Substitutions in a minibinder against a diguanylate cyclase

The target is a diguanylate cyclase, or possibly one domain of it, from unclassified Candidatus Omnitrophota.

Target sequence: MKKLIKSKNISLKTEDELKFLRKRVKELEIQVIADSLTGIYNNKHFKERLVQEIEKSKRYKKSLCLAMMDLDDFKKCNDSFGHLEGDCLIVEISRTLKKVSRCVDIVCRYAGDEFAVILPEITLEQAKTYAQKIRMEISSLQLKCSPSISIGIAQSNKTSDMKELIQNADKALYHAKNNGKNKISDSIDVF

Starting binder sequence: PSPEQIAKVQEIFFLRLKIGFLQGNEAKMLVVARGYEEFARENGLPTVPPEEMVREAIAYFRRHQ

Here is the predicted structure of the unmutated complex.
Amino acid sequence: MKKLIKSKNISLKTEDELKFLRKRVKELEIQVIADSLTGIYNNKHFKERLVQEIEKSKRYKKSLCLAMMDLDDFKKCNDSFGHLEGDCLIVEISRTLKKVSRCVDIVCRYAGDEFAVILPEITLEQAKTYAQKIRMEISSLQLKCSPSISIGIAQSNKTSDMKELIQNADKALYHAKNNGKNKISDSIDVF
Amino acid sequence: PSPEQIAKVQEIFFLRLKIGFLQGNEAKMLVVARGYEEFARENGLPTVPPEEMVREAIAYFRRHQ
């Protein structure tokens, strides 16, 4: 009886400490520009940078592309192998994105299993080549899940604002997901 | 990022290492350490290999239990 009570008290004390630590992490996360799992930029910072890069693209008349990305069947990975394996996959995706990207590229975790990359001074064809390299590298990751990724690409034009560019990349991403997944679509392909 | 932003992100990673330690989950600590390695590289910060980071963290948390 005393051993069970001591074990229960140790477990409750540890559980209370875990609750406190998790709450502190959440409080800090709303104050930072980096995603707390992956260390790449978060959604808020992505939006701030995208506005800036669109303005630069217009001012200097340079091409700009946006890639929006979703992991295929990420929920199945979590359900089959647990959240730790899902988190491992997210971290490895982030590392792969940084490895393939140029230093001027802006790599962000957009949401849970969604990523975004801002590609300054790049043509649509070059962005598609970049996206194919990402897709291939992710498909070859040696993880318990068999990961694949769907990618939508949009090119900024003279009249694009942030909302329109995101919508066009999202539309292209939606097309890739609905036409077999594990592929790349651009805004031209959907019209 | 500002020094304040870097310090806050470093605190988040530290707290997440401690969470993994309290759960007895070294694999989770390794995932956290790999994420920090990327953050450190992006921001020109010193870092160690993730496995070494986890060993150092475990030793530290055991001393301060």
């Amino acid at each position: 009886m005393k051993k069970l009570i001591k074990s229960k008290n140790i477990s409750l004390k540890t559980e209370d400490e875990l609750k406190f630590l998790r709450k502190r992490v959440k409080e800090l996360e709303i104050q930072v520009i980096a995603d707390s799992l992956t260390g790449i930029y978060n959604n808020k910072h992505f939006k701030e940078r995208l506005v800036q890069e669109i303005e630069k693209s217009k001012r200097y008349k340079k091409s700009l592309c946006l890639a929006m990305m979703d992991l295929d069947d990420f929920k199945k990975c979590n359900d089959s192998f647990g959240h730790l394996e899902g988190d491992c996959l997210i971290v490895e995706i982030s590392r792969t994105l940084k490895k393939v990207s140029r230093c001027v590229d802006i790599v962000c975790r957009y949401a849970g299993d969604e990523f975004a990359v801002i590609l300054p001074e790049i043509t649509l064809e070059q962005a598609k080549t970049y996206a194919q390299k990402i897709r291939m590298e992710i498909s070859s990751l040696q993880l318990k899940c068999s990961p694949s990724i769907s990618i939508g690409i949009a090119q900024s034009n003279k009249t694009s604002d942030m909302k329109e560019l995101i919508q066009n990349a999202d539309k292209a991403l939606y097309h890739a997901k609905n036409n077999g997944k594990n592929k790349i679509s651009d805004s031209i392909d959907v019209f | 990022p500002s020094p304040e932003q870097i310090a806050k992100v470093q605190e988040i990673f530290f707290l997440r290492l401690k969470i993994g330690f309290l759960q007895g989950n070294e694999a989770k600590m390794l995932v956290v350490a790999r994420g920090y390695e990327e953050f450190a590289r992006e921001n020109g910060l010193p870092t160690v290999p993730p496995e070494e980071m986890v060993r150092e963290a475990i030793a530290y948390f055991r001393r301060h239990q």

Every structure here, and every gain, loss or lack of change in binding, is computed rather than measured.

What happens to binding when the binder carries leucine in place of Lys8 and arginine in place of Glu37? In the parent (the best design so far, here the starting binder), Lys8 in helix 1 hydrogen-bonds to target Gln31 and rests against Val32. Glu37 in helix 2 forms a salt bridge with target Arg95.

Prediction: Binding probably deteriorates. The mutant docks differently, with Leu8 against target Thr14 and Leu18, and Arg37 without a lasting partner. Leucine cannot supply the hydrogen bond and arginine would repel Arg95, so either could be responsible.

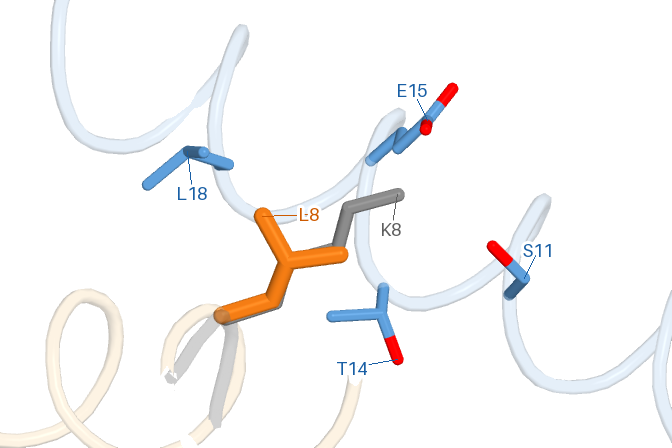
Leucine in place of Lys8 near target Thr14 and Leu18, with old side chains gray, new ones orange and target residues blue. Each close-up shows one of several predicted models, with close polar atoms joined by dashes; the text follows the consensus of the predictions, so the two can differ.

Do valine in place of Ile19 and glutamate in place of Val31 leave affinity intact? Ile19 in helix 1 touches target Leu18, Leu21 and Arg22. Val31 in helix 2 touches target Asp87, Cys88 and Val91.

Prediction: No, computed affinity drops. The binder shifts, Val19 misses target Arg22, and Glu31 makes no stable contact. An acid plausibly fits poorly on a partly nonpolar patch beside Asp87, though the shorter valine may contribute.

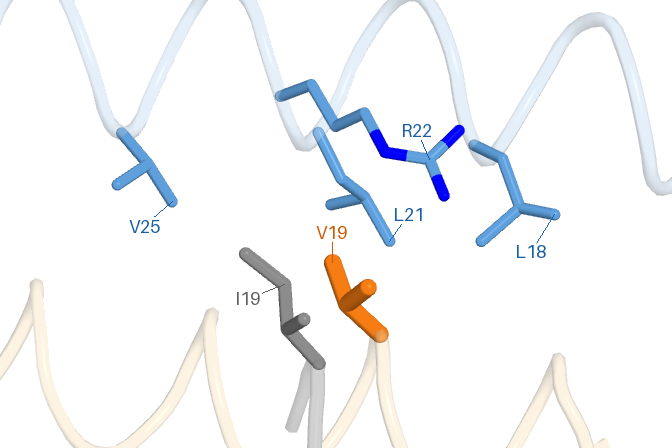
Valine in place of Ile19, with target Leu18, Leu21, Arg22 and Val25.

Should we expect tryptophan in place of Lys18 and phenylalanine in place of Leu22 to change binding? Both sit in helix 1. Lys18 pairs with target Glu17 and touches Leu21, while Leu22 lies against target Glu17 and Leu18.

Prediction: Yes, greatly for the worse. No reliable bound arrangement emerges, so the new contacts are unknown. Lost charge pairing and crowding by the rings are possible causes.

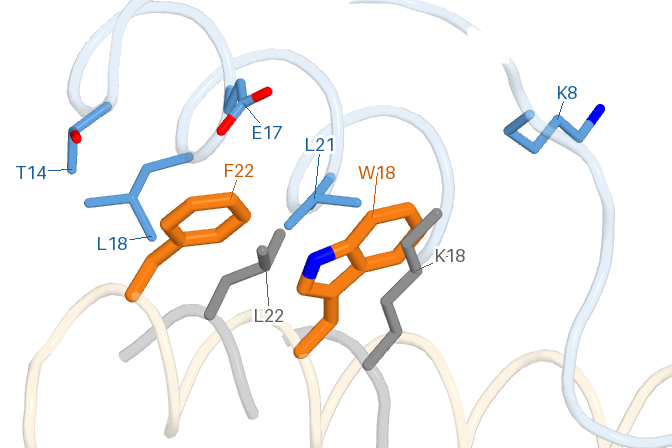
Tryptophan in place of Lys18 and phenylalanine in place of Leu22, near target Glu17, Leu18 and Leu21.

What is the expected outcome of leucine in place of Lys18 and valine in place of Leu22? These smaller nonpolar residues replace the same neighbors of target Glu17, Leu18 and Leu21.

Prediction: Probably diminished binding. Both reach target Leu12, but neither touches Glu17, and binder Ile19 loses target Leu18. The added nonpolar contact apparently fails to make up for these losses, which include the salt bridge.

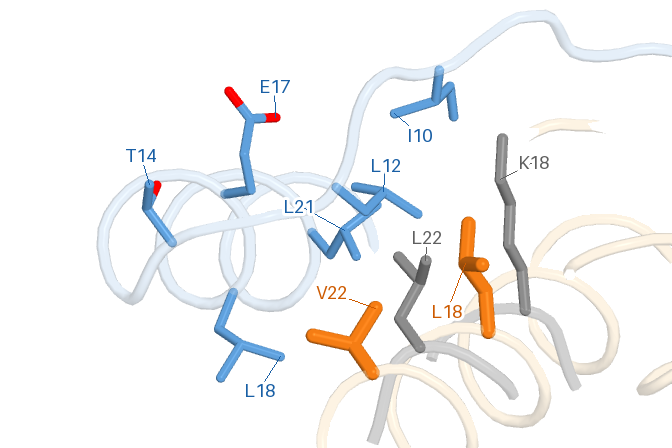
Leucine in place of Lys18 and valine in place of Leu22, near target Leu12, Glu17, Leu18 and Leu21.

What do histidine in place of Ile12 and aspartate in place of Val31 do to the interaction? Ile12, midway along helix 1, nestles among target Leu28, Glu29, Val32 and Ser36. Val31 faces the target's Asp87 patch.

Prediction: They loosen it. The binder shifts, His12 trades target Val32 and Ser36 for Val25, and binder Gln5 and Lys8 lose their hydrogen bonds to target Gln31. Asp31 finds no lasting partner, even though binder Glu42 gains a salt bridge to target Lys44. Again an acid at 31 seems unsuitable, but histidine may share the blame.

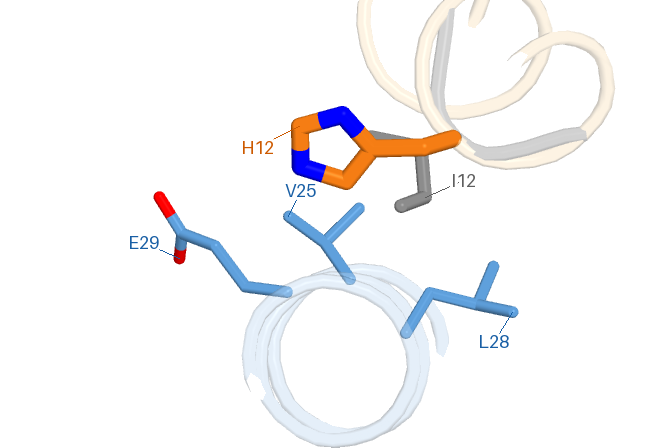
Histidine in place of Ile12, with target Val25, Leu28 and Glu29.

Aspartate in place of Glu11 and lysine in place of Arg16: good idea or bad for binding? In helix 1, Glu11 pairs with target Arg24 and touches Leu28. Arg16 touches target Val25 and hydrogen-bonds to the Ser36 backbone.

Prediction: Neither, really. Binding holds about steady, and the parent stays. The shorter Asp11 loses its salt bridge, while Lys16 keeps the backbone bond and adds a salt bridge to target Glu29 and another hydrogen bond to Ser36. Gain and loss may cancel.

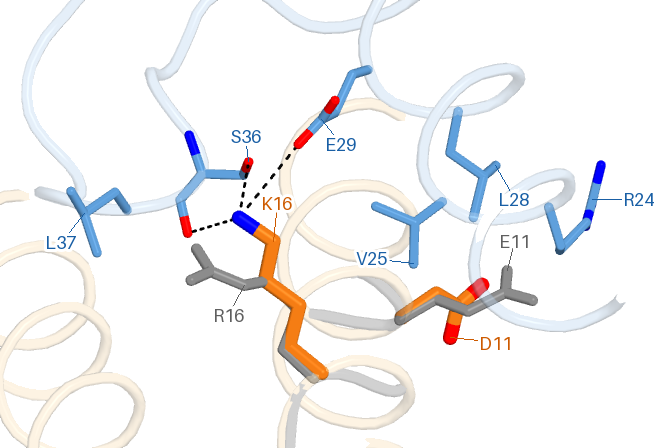
Aspartate in place of Glu11 and lysine in place of Arg16, near target Arg24, Glu29 and Ser36.

What happens to binding with leucine in place of Lys8 and isoleucine in place of Phe39? Lys8 bonds to target Gln31, and Phe39 in helix 2 covers Ala34 and Gly39 in a target loop.

Prediction: Binding probably deteriorates. The binder docks differently, with Leu8 again at target Thr14 and Leu18, and Ile39 without steady contact. The recurrence suggests that Lys8 helps position helix 1, although neither mutant tests it alone.

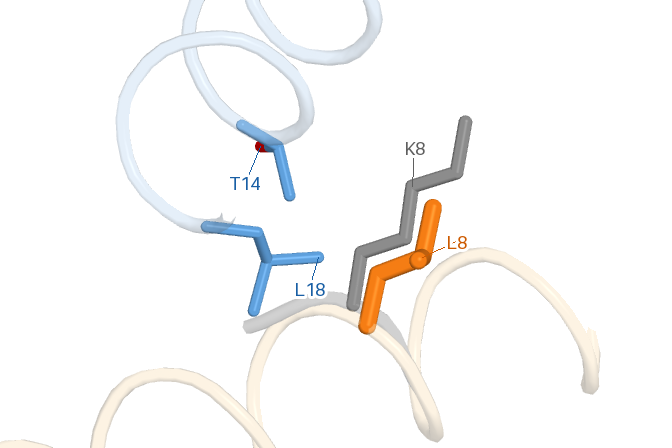
Leucine in place of Lys8, with target Thr14 and Leu18.

Do tyrosine in place of Glu11 and methionine in place of Asn25 leave affinity intact? Glu11 pairs with target Arg24. Asn25, in the loop after helix 1, only grazes target Leu84.

Prediction: No, modelled affinity falls. The binder takes another orientation, with Tyr11 on target Leu18 and Met25 lacking a partner. Since the Asp11 mutant tolerated losing the salt bridge, tyrosine's bulk or the altered loop may matter here.

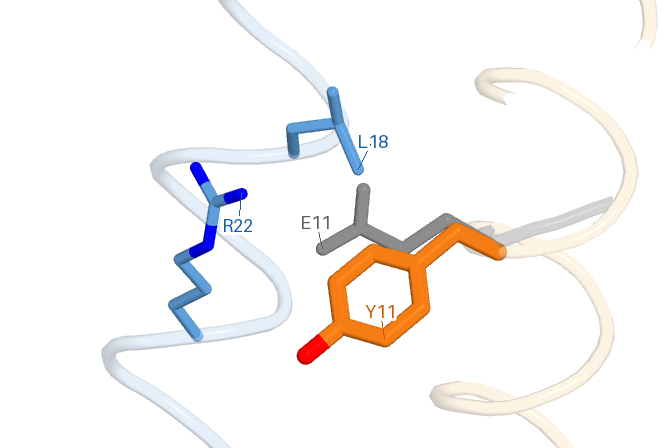
Tyrosine in place of Glu11, with target Leu18 and Arg22.

Should we expect lysine in place of Arg34 and methionine in place of Glu38 to change binding? In helix 2, Arg34 pairs with target Glu92 and touches Arg95, with a hydrogen bond through the backbone. Glu38 lies against target Lys98.

Prediction: Yes, for the better, and this mutant becomes the parent. Lys34 keeps only the Glu92 salt bridge, while Met38 spreads across target Ser94, Arg95 and Lys98. Binder Gln5 also gains packing against target Ile33, and Val31 against Leu84. Flexible methionine may suit the nonpolar stems of the target's basic side chains, though its effect is not isolated.

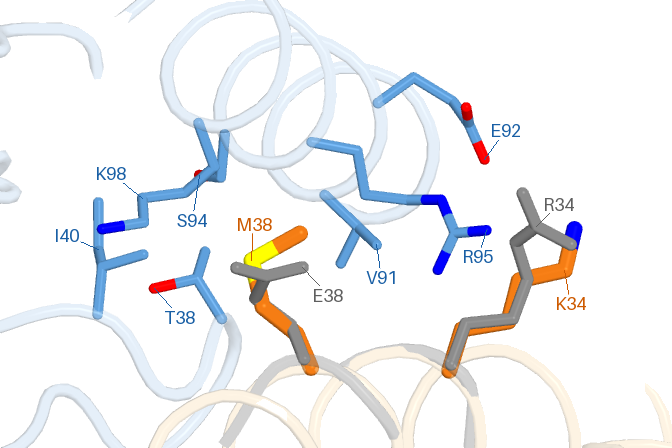
Lysine in place of Arg34 and methionine in place of Glu38, near target Glu92, Ser94, Arg95 and Lys98.

What is the expected outcome of lysine in place of Val9 and methionine in place of Phe13? In helix 1, Val9 touches target Val32 and Ala34, and Phe13 touches target Ser36.

Prediction: Probably much diminished binding. The binder shifts, Lys9 lands near the like charge of target Lys44, and Met13 has no stable contact. Binder Gln5 loses its hydrogen bonds to the backbone of target Gln31 and Ile33. A long, charged residue probably suits valine's nonpolar site poorly, and losing the ring may add to the cost.

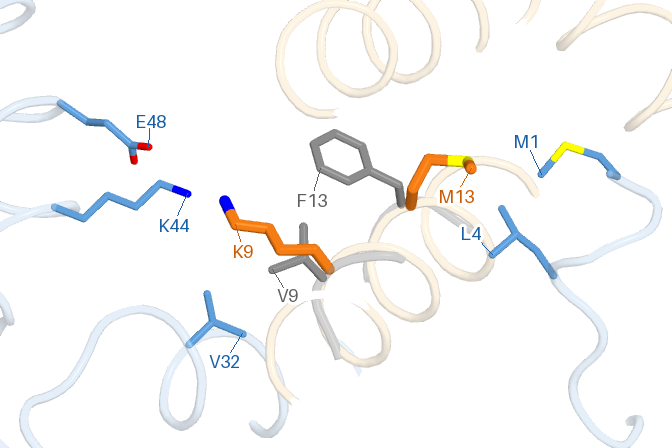
Lysine in place of Val9 and methionine in place of Phe13, with target Val32, Lys44 and Glu48.

What do valine in place of Gln23 and arginine in place of Asn25 do to the interaction? Gln23 ends helix 1 against target Leu18, and Asn25 brushes target Leu84.

Prediction: They loosen it greatly. The binder docks differently, with Val23 on target Leu28 and Arg25 without a lasting partner. The modest original contacts do not explain so large a loss; the turn between the helices may be disturbed.

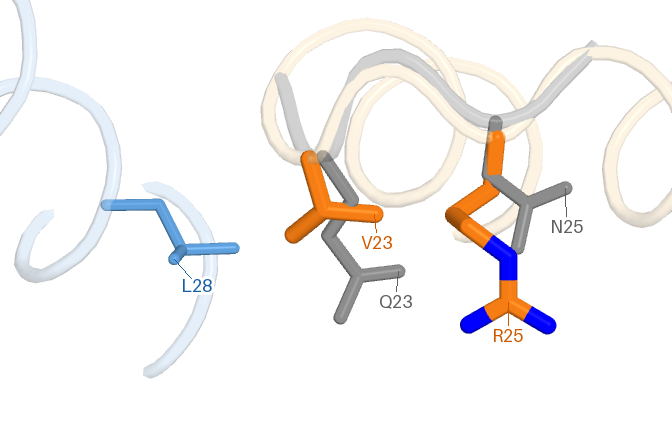
Valine in place of Gln23 and arginine in place of Asn25, with target Leu28.

Methionine in place of Pro1 and asparagine in place of His64: good idea or bad for binding? Pro1, at the binder's tip, just grazes target Ile33. His64 in helix 3 has no steady target contact.

Prediction: Good idea. Computed affinity rises sharply, and this mutant becomes the parent. Met1 settles against target Ile33, Asn64 makes no steady contact, and binder Phe39 loses target Ala34. Methionine's nonpolar reach may help, but the contacts hardly explain the size of the gain, and Asn64 could act indirectly.

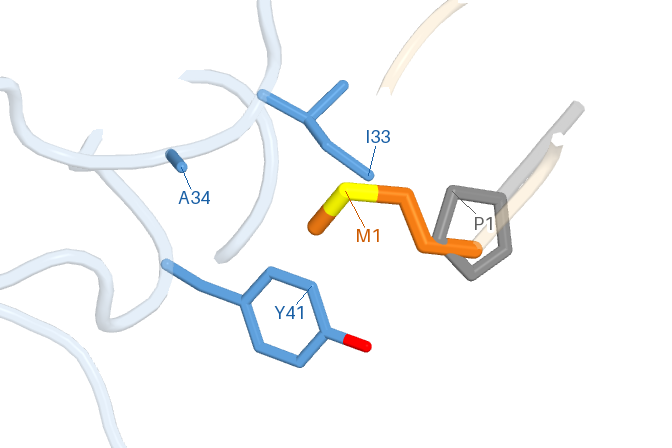
Methionine in place of Pro1, with target Ile33, Ala34 and Tyr41.

What happens to binding with asparagine in place of Leu22 and proline in place of Ala27? Leu22 touches target Glu17 and Leu18. Ala27, early in helix 2, skims target Leu84.

Prediction: Binding probably stays level, and the parent is kept. Asn22 hydrogen-bonds to target Glu17 and still touches Leu18, apparently trading packing for a polar bond. Pro27 skims Leu84 as before, and helices often tolerate proline near their start.

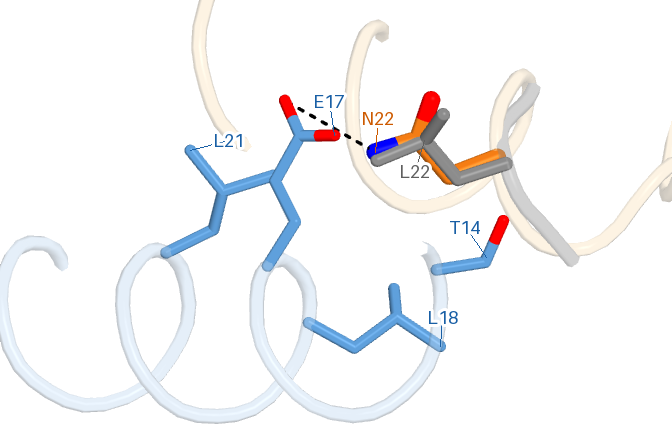
Asparagine in place of Leu22, with target Thr14, Glu17, Leu18 and Leu21.

Do arginine in place of Val9 and glutamate in place of Leu22 leave affinity intact? Val9 rests on target Val32 and Ala34, and Leu22 on target Glu17 and Leu18.

Prediction: No, expected affinity drops steeply. Arg9 hydrogen-bonds to the target's Ser36 backbone but leaves valine's partners, and binder Phe13 loses target Ser36 and Gly39. Glu22 sits against the like charge of target Glu17. Displaced packing and repulsion probably both count.

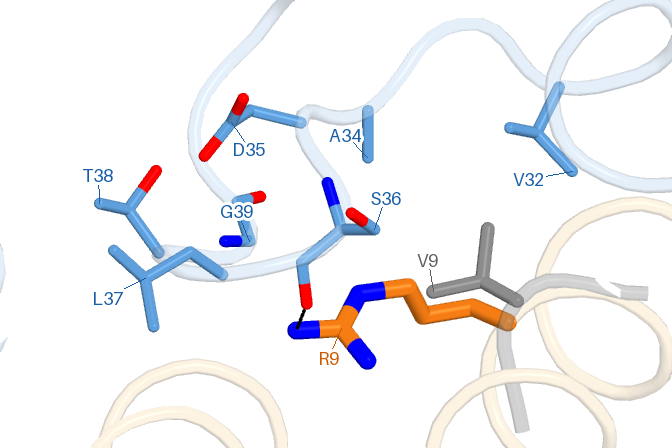
Arginine in place of Val9, with target Val32, Ala34, Ser36 and Gly39.

Should we expect isoleucine in place of Leu15 and leucine in place of Ile19 to change binding? In helix 1, Leu15 touches target Arg24 and Val25, and Ile19 touches target Leu18, Leu21 and Arg22.

Prediction: No, binding stays about the same, and so does the parent. Both keep their partners and Ile15 adds target Leu21, while binder Phe13 loses target Ser36. This stretch seems to accept either shape of similarly sized nonpolar side chain.

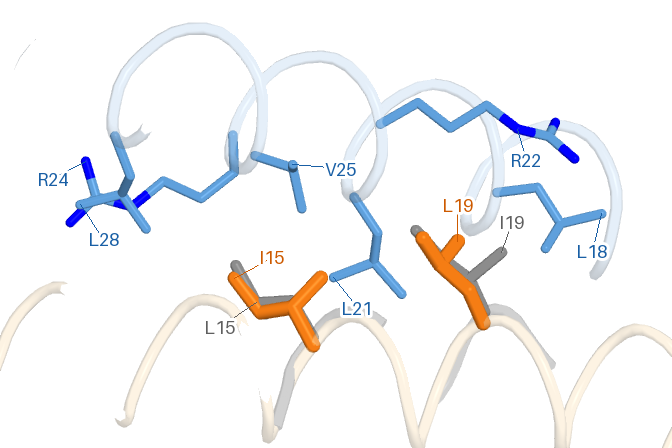
Isoleucine in place of Leu15 and leucine in place of Ile19, near target Leu18, Leu21, Arg24 and Val25.

What is the expected outcome of arginine in place of Lys34 and phenylalanine in place of Met38? In the current parent, Lys34 only brushes target Cys88, Val91, Glu92 and Arg95. Met38 lies against target Thr38, Ser94 and Arg95.

Prediction: Probably diminished binding. Arg34 regains the backbone hydrogen bond with target Arg95 but not the Glu92 salt bridge. Phe38 trades target Thr38 for Ile40 and Lys98. These contacts do not explain the loss, though a rigid ring may fit less well than methionine.

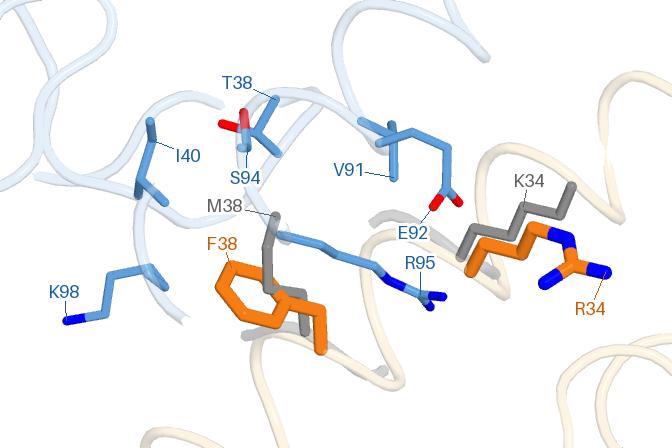
Arginine in place of Lys34 and phenylalanine in place of Met38, near target Ile40, Ser94, Arg95 and Lys98.

What do tyrosine in place of Met1 and lysine in place of Glu11 do to the interaction? Met1 touches target Ile33, while Glu11 pairs with target Arg24 and touches Leu28.

Prediction: They loosen it greatly. Tyr1 spreads over target Ile33, Ala34 and Tyr41, while Lys11 keeps Leu28 but loses the salt bridge. Reversing the charge near Arg24 is the likelier cause, although tyrosine is not tested alone.

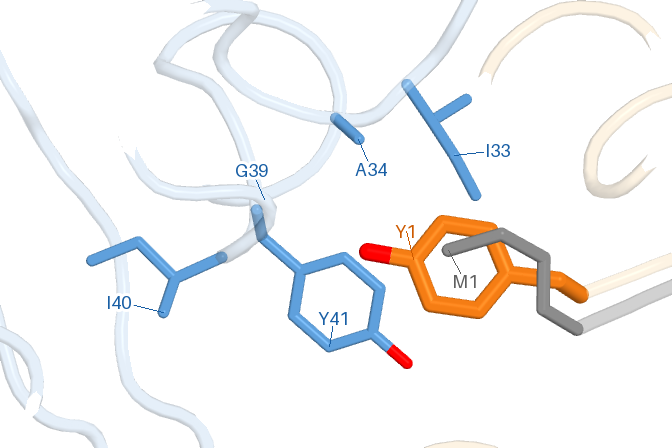
Tyrosine in place of Met1, with target Ile33, Ala34 and Tyr41.

The best design overall carries methionine in place of Pro1, lysine in place of Arg34, methionine in place of Glu38 and asparagine in place of His64. It is predicted to bind far better than the starting binder, with a confidently modelled interface.

Final binder sequence: MSPEQIAKVQEIFFLRLKIGFLQGNEAKMLVVAKGYEMFARENGLPTVPPEEMVREAIAYFRRNQ

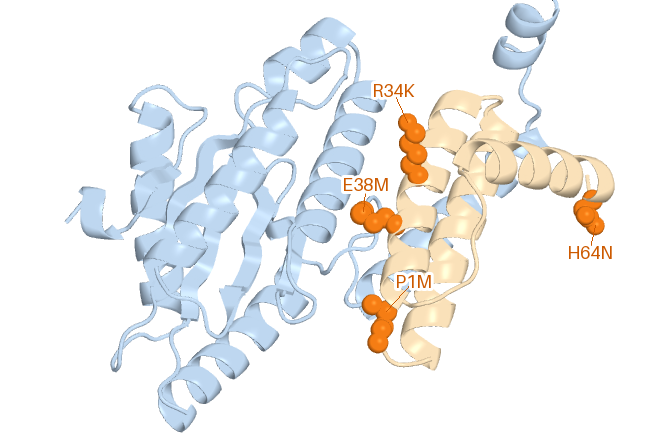
The final complex, with the target pale blue, the binder pale orange and side chains that differ from the start as orange spheres.

Because substitutions came in pairs, preferences at single positions remain inferences. Along helix 1, the predictions favor aliphatic side chains at binder positions 9, 12, 15 and 19, covering the target from Leu18 to Ala34, with Phe13 on the adjoining loop. Polar partners flank them: Gln5 and Lys8 for target Gln31, an acid at 11 near Arg24, a base at 16 for Ser36, and Lys18 for Glu17. Binder position 22 accepts leucine or asparagine.

Elsewhere, the predictions favor binder Met1 on target Ile33, a small nonpolar residue at 31, Lys34 together with Met38 near target Arg95, and acids at 37 and 42 for target Arg95 and Lys98. They disfavor mutants with bases at binder positions 9, 11 or 37, acids at 22 or 31, nonpolar residues at 8 or 18, rings at 11, 22 or 38, or long side chains at 25.